The target is the CRISPR system Cms protein Csm2 from Eubacteriales, possibly just one domain of it: MKLTEENYVEIAEQVIKKLHEEKNQKGQPIGIVTTSKIRNLLSMTANIYNDVVNTKSEHLSNEVIGRINYLKLRFVYEAGREQKVKRLVETAQILQCLDAIKGSRSQYILFSRYMEALVAYRKFYEKDE

The starting binder is a nanobody (VHH) of 122 residues: QVQLVESGGGSVQPGESLRLSCQASGRLSRFLHMAWYRQAPGKQRELVARILFTGGTEYGDSAWGRFTISRDNTRNTVYLQMTSLNVEDTAVYYCNGLFLRRGSKKPSESYWGRGTQVTVSS

Predicted complex (target, then binder):
């Protein structure tokens, strides 16, 4: 999925609203991963974000691209460990968004802002615990 | 209605410091990000600093190493600490915020304050 300046906020809310409304096979609410967990996932993007915003080139360095590829692996791992993380990663199409970056500075910044919007809307729709 | 109100501008000598404040009429948690921009006479408005919902920061070239953006959620206020000011920092400084709405066809909207003047002269 390719994020744009015009769509990423709306997409983030649609994702959270869908997760908020989904129920399991027994008709029980699934719920959204906690704010603490989603912030932990976001923190993995923040370290790269700080380096990216300080770069002037639209083409990211091979080192940064490698860190983005490792970030994708981290999301796969976390999704495998916890079902609510898997639901978030799949519904938000996080892996597809990461693949769409293709070494673009502007696309990584946009992905980071999308992750921020997911956290914000998660807080709007559900309280922790 | 969302409102952003800047304060803390004024006249200072080169090398001095100022702290700008931006008071939001609503909770800062409703903004995806907050930012400071500036506009000098005859120049285009430029980004000075941005702070994200989760605390990440971005700085424009003119501010790097000298200015610090921060936020206080309990006071609904964003700050710009400016140090080592020089004549080229003379401008009107604007607070900006991207406000998020829930369940709206227009899920976000950008708001601007009226600005506060900063003048650096010897």

Residues are numbered sequentially along each chain, not by an antibody scheme. All structures and effects here come from comparing computed models, and none has been measured.

The site is mostly helical. The target's V9, A117, V119, A120, Y121, F124 and Y125 offer nonpolar and aromatic surface, met largely by the binder's CDR3 loop with help from CDR1 and CDR2. CDR2 also faces a more polar patch around the target's Y49, R113 and E116, while the binder's framework residue D61 forms a salt bridge with the target's K56. Each trial makes one change to the baseline, the best design so far, which at first is the starting binder.

Would the S108->R variant be predicted to bind less well than the baseline? Yes, less well. The binder's S108, in CDR3, rests against the target's V9. With arginine there, the model cannot place the binder reliably. A long, charged side chain may be hard to fit beside this small nonpolar group, and serine stays.

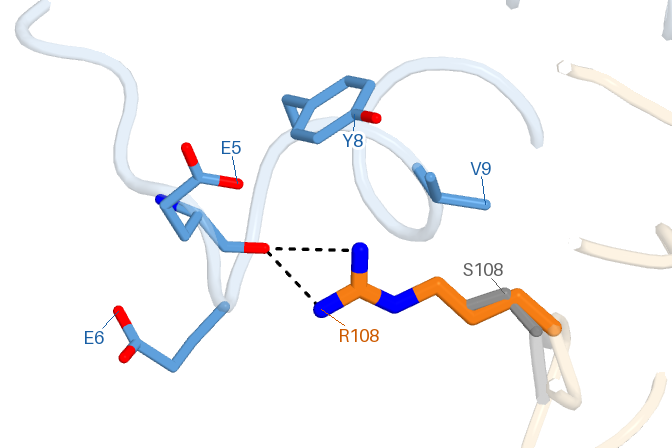
S108->R near the target's E5, E6, Y8 and V9, with the old side chain gray, the new one orange and target residues blue, as in all the close-ups. Here and below, any dashes link polar atoms that lie close in one sampled model; the text counts only contacts that most of the models share.

Where does the S29->Y variant land relative to the baseline in predicted binding? Below it. Serine at this CDR1 position only grazes the target's F124, and tyrosine finds no consistent partner at all. The binder's W64 picks up a contact with the target's N54, but overall the change does not pay and is dropped.

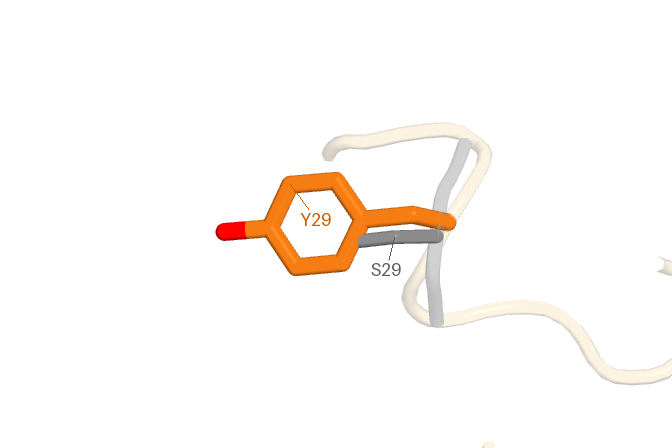
S29->Y, with no target residue near enough to draw.

If the binder carried S108->D, would its predicted binding get stronger? No, it would weaken instead. Serine's contact with the target's V9 again gives way to an uncertain binding arrangement. Since both charges fare worse here, the likely preference is for a small, neutral side chain.

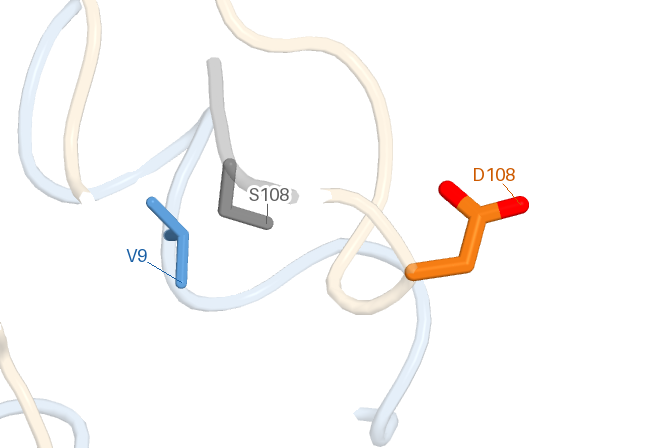
S108->D laid onto the earlier design's pose, beside the target's V9.

Might L32->F make this a weaker binder in the model? Yes, a weaker one. The CDR1 leucine nestles against the target's Y8, E116 and A117, whereas the phenylalanine variant has no dependable pose. Both side chains are hydrophobic, so the trouble is probably shape: a rigid ring may not fit where a branched chain does.

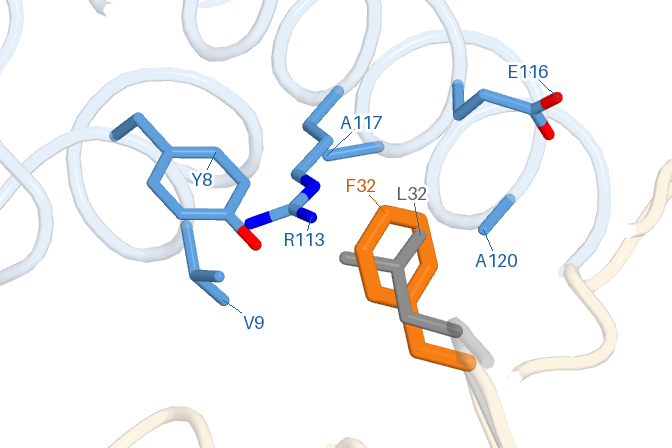
L32->F among the target's Y8, V9, R113, E116, A117 and A120.

Does F53->I reduce the predicted affinity? Yes, it seems to decrease. The binder's F53, in CDR2, lies on the target's V119 and A120, and with isoleucine the model is unsure how the proteins meet. These small nonpolar residues may need a broad ring to cover them, so phenylalanine remains.

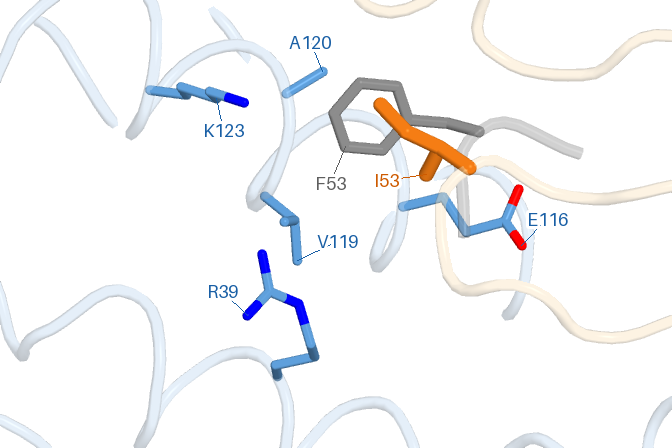
F53->I near the target's R39, E116, V119, A120 and K123.

Might the L100->S variant be expected to bind more poorly? Yes, much more poorly. This CDR3 leucine sits among the target's V9, Y121 and F124, and the serine variant yields no trustworthy arrangement. A short polar side chain would leave that hydrophobic cluster unfilled, which suggests that L100 is an anchor.

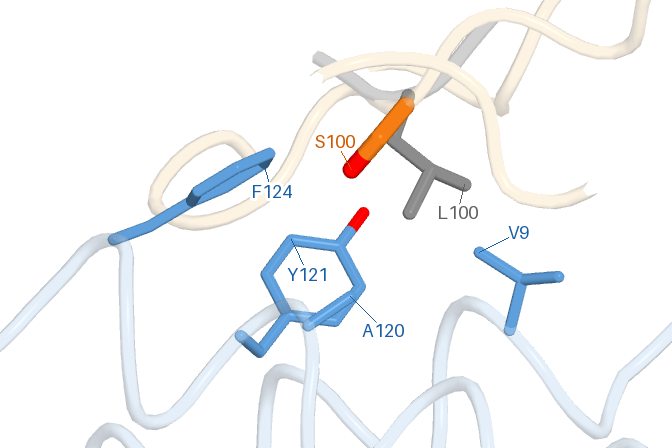
L100->S laid onto the earlier design's pose, with the target's V9, A120, Y121 and F124.

Would the T54->S variant be predicted to bind less well than the baseline? No, it would bind better. Threonine in CDR2 hydrogen-bonds to the target's E116 through both backbone and side chain, and presses against L42 and E116. Serine keeps the hydrogen bonds and sheds the packing. The hydroxyl appears to be the useful part, while threonine's extra methyl may crowd the spot. S54 joins the baseline.

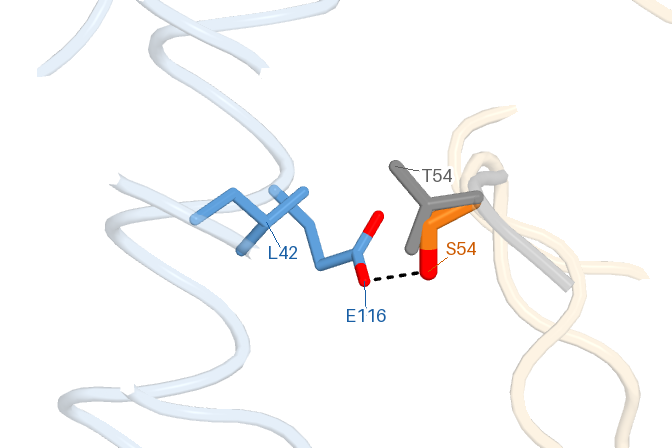
T54->S beside the target's L42 and E116.

Where does the model put the S29->V variant relative to the baseline? Far below it. The binder's S29 now just brushes the target's K123 and F124, yet valine leaves the whole pose in doubt. Such light contacts do not explain the drop. Since tyrosine also fares worse, a small residue may matter to the shape of CDR1 itself.

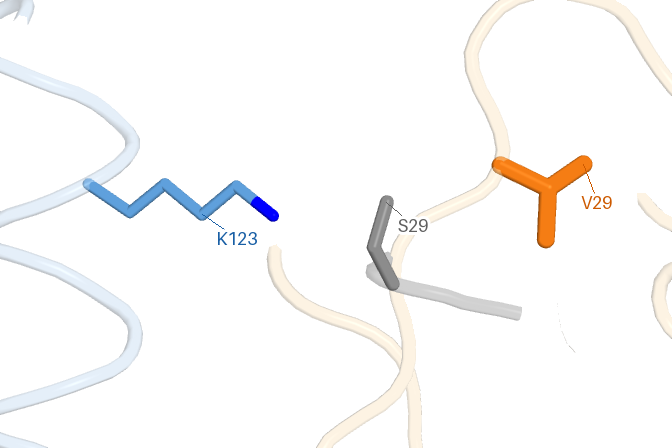
S29->V laid onto the earlier design's pose, near the target's K123.

If the binder carried R102->N, would its modelled binding get stronger? Yes, it would. The CDR3 arginine hydrogen-bonds to the backbone of the target's F124 and leans on Y125, while asparagine keeps only the Y125 contact. The contacts alone do not account for the gain, though a shorter side chain may cost less to hold in place. N102 is carried forward.

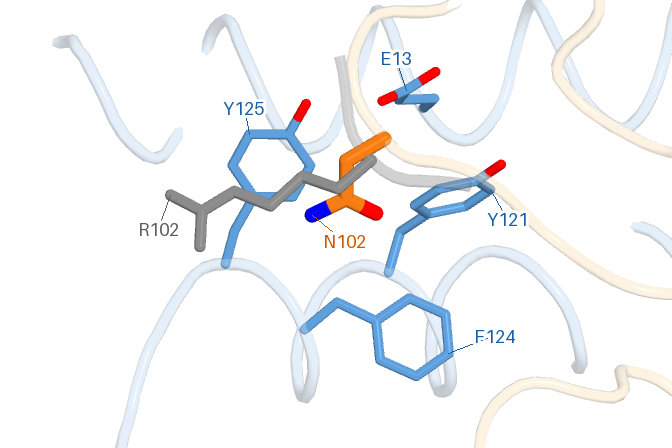
R102->N with the target's E13, Y121, F124 and Y125.

Can you tell whether L52->Y makes this a weaker binder in the prediction? Not weaker; stronger, in fact. The CDR2 leucine touches the target's Y49 and E116. Tyrosine keeps those contacts, also lies against R113, and hydrogen-bonds to Y49 and R113. A ring tipped with a hydroxyl seems well suited to this partly aromatic, partly charged patch, enough to outweigh the loss of the salt bridge between the binder's E58 and the target's R113. The baseline now holds Y52, S54 and N102.

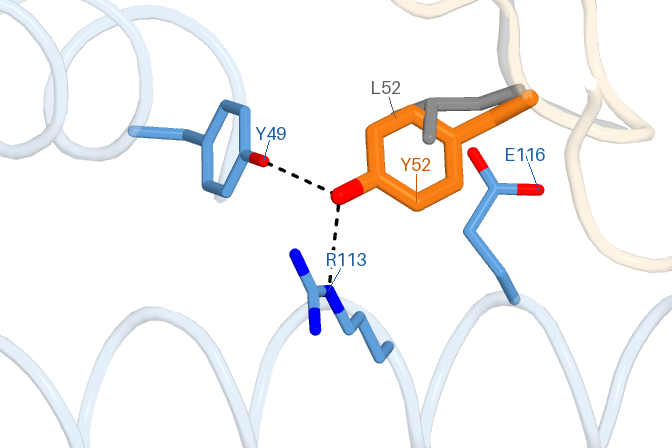
L52->Y against the target's Y49, R113 and E116.

Does F53->N reduce the computed affinity? Yes, it seems to fall sharply. In the current baseline, the binder's F53 spans the target's V119, A120, K123 and F124. Asparagine gives up all of these and only skims E116. A small amide is apparently a poor substitute for a ring on this largely nonpolar surface.

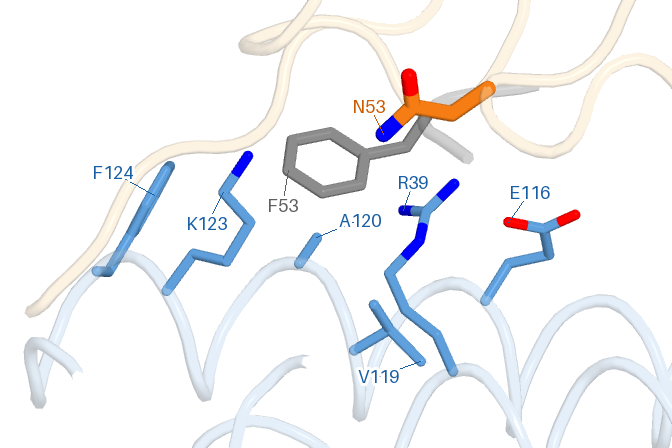
F53->N near the target's R39, E116, V119, A120, K123 and F124.

Might the R30->F variant be expected to bind more poorly? Yes, far poorer binding is expected. Arginine and phenylalanine at this CDR1 position both rest on the target's F124, so pairing two rings might look attractive. However, the binder's F53 loses its contact with F124, and L100 loses its contact with V9. The new ring appears to hold its own place at the expense of its neighbours, and arginine stays.

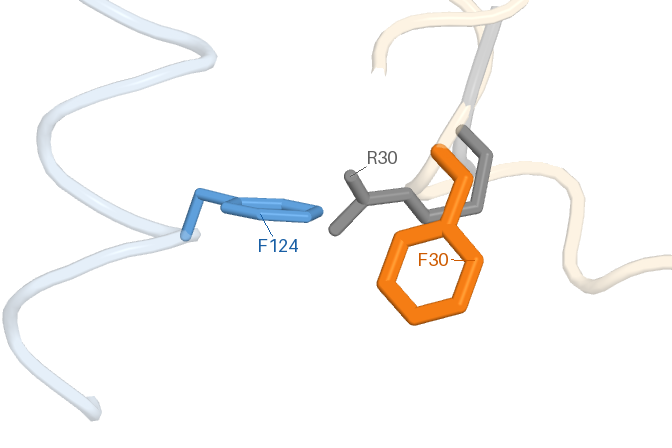
R30->F beside the target's F124.

Would F53->I, made on the present baseline, be predicted to bind less well? Yes, much less well. Isoleucine leaves the target's V119, A120, K123 and F124 and makes only glancing contact with E116. The binder's Y52 and E58 lose their hydrogen bonds to the target's Y49, and L100 comes off V9. E58 regains its salt bridge with R113, but that does not compensate. The ring at 53 seems to help seat the rest of the interface.

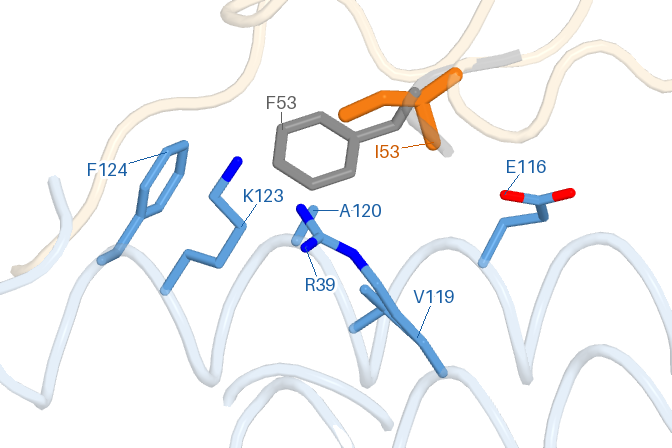
F53->I with the target's R39, E116, V119, A120, K123 and F124.

Where does the R30->K variant land in predicted binding? Below the baseline. Lysine keeps the positive charge and still touches the target's F124, but the binder's F53 again loses that residue. Neither charge alone nor a ring alone replaces arginine, so its long reach and flat tip may be what lets it share F124 with F53.

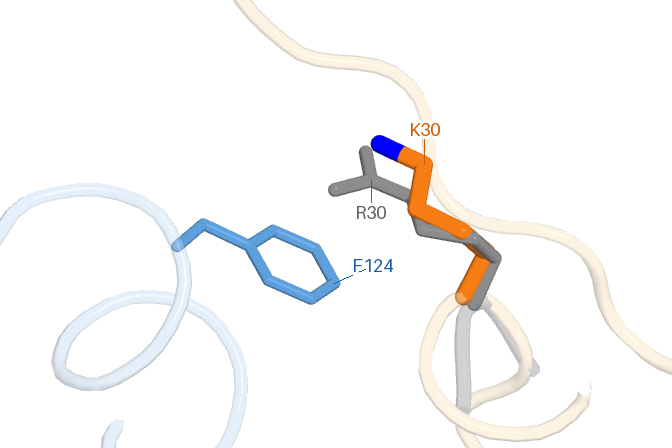
R30->K beside the target's F124.

If the binder carried F53->V, would its predicted binding get stronger? No, it would weaken greatly. Of the target residues that phenylalanine covers, valine reaches only A120. The binder's Y52 loses both its hydrogen bond and its packing with the target's Y49, and L100 again parts from V9. As with isoleucine, being hydrophobic is evidently not enough without the ring's size and shape.

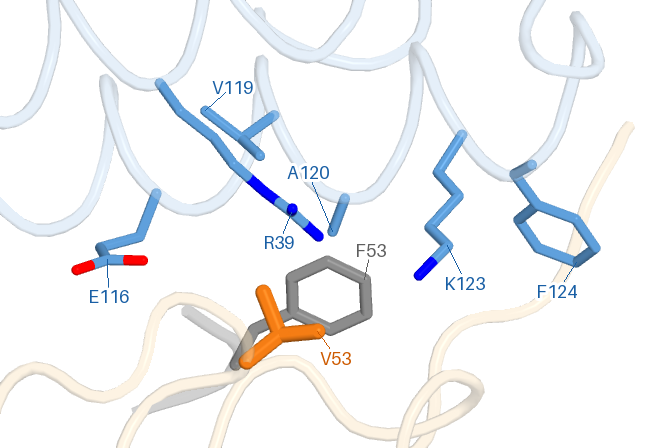
F53->V near the target's R39, E116, V119, A120, K123 and F124.

Would you expect S54->D to make this a weaker binder in the model? Yes, a far weaker one. The binder's S54 hydrogen-bonds to the target's E116, whereas the aspartate variant cannot be positioned with any certainty. The change trades a hydrogen-bond donor for a negative charge beside a glutamate, so repulsion is the likely cause. Serine is retained.

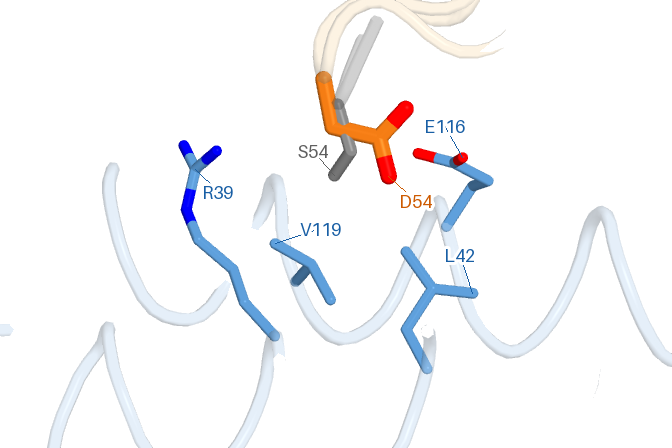
S54->D laid onto the earlier design's pose, with the target's R39, L42, E116 and V119.

Does G103->K reduce the predicted affinity? Yes, it seems to decrease. The CDR3 glycine hydrogen-bonds through its backbone to the target's E13. Lysine keeps that bond but forms no salt bridge with the glutamate. It settles on the target's Y125 instead, and the binder's N102 loses its own contact there. One contact merely replaces another, perhaps at the cost of a loop shape that glycine allows.

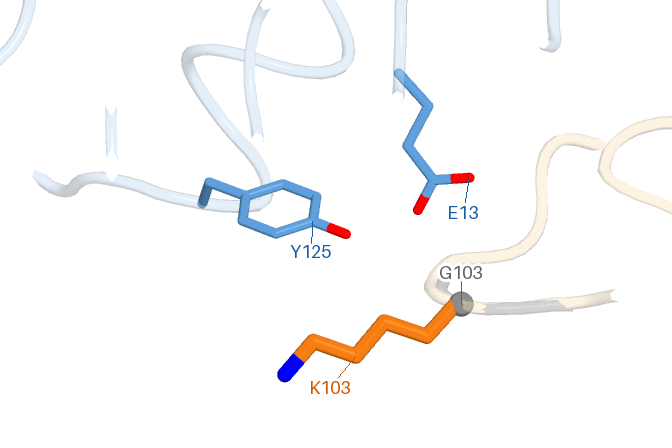
G103->K with the target's E13 and Y125.

Might the L32->W variant be expected to bind more poorly? Yes, and by a wide margin. Leucine's fit against the target's Y8, E116 and A117 gives way to a complex the model cannot settle. Together with the phenylalanine result, this points to a tight space with little room for an aromatic ring, and leucine stays.

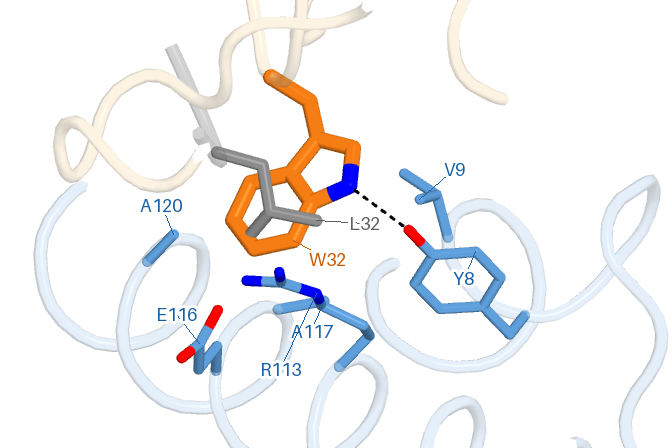
L32->W among the target's Y8, V9, R113, E116, A117 and A120.

The best design overall carries L52->Y, T54->S and R102->N. It is predicted to bind far better than the starting binder, and its interface is modelled with confidence: QVQLVESGGGSVQPGESLRLSCQASGRLSRFLHMAWYRQAPGKQRELVARIYFSGGTEYGDSAWGRFTISRDNTRNTVYLQMTSLNVEDTAVYYCNGLFLRNGSKKPSESYWGRGTQVTVSS

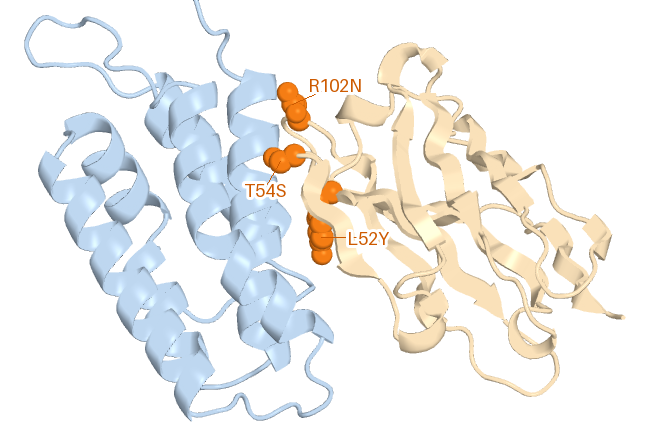
The whole final complex, with the target pale blue, the binder pale orange and the side chains that differ from the start as orange spheres.

So what does this target want from a binder? The predictions favor nonpolar side chains matched to their spaces: phenylalanine at binder position 53 over the target's V119, A120, K123 and F124, leucine at 100 among V9, Y121 and F124, and leucine at 32 against Y8, E116 and A117. On the polar patch they favor hydroxyls, with tyrosine at 52 reaching the target's Y49 and R113, and serine at 54 bonding to E116. Around these, they prefer arginine at 30 on the target's F124, asparagine at 102 on Y125, glycine at 103 and serines at 29 and 108.

The same predictions argue against shrinking 53 or 100, placing a ring at 30 or 32, adding bulk at 29 or 103, and introducing a charge at 108 or an acid at 54. They also favor judging a change by its effect on the whole interface, because a residue can keep its own contact while its neighbours lose theirs.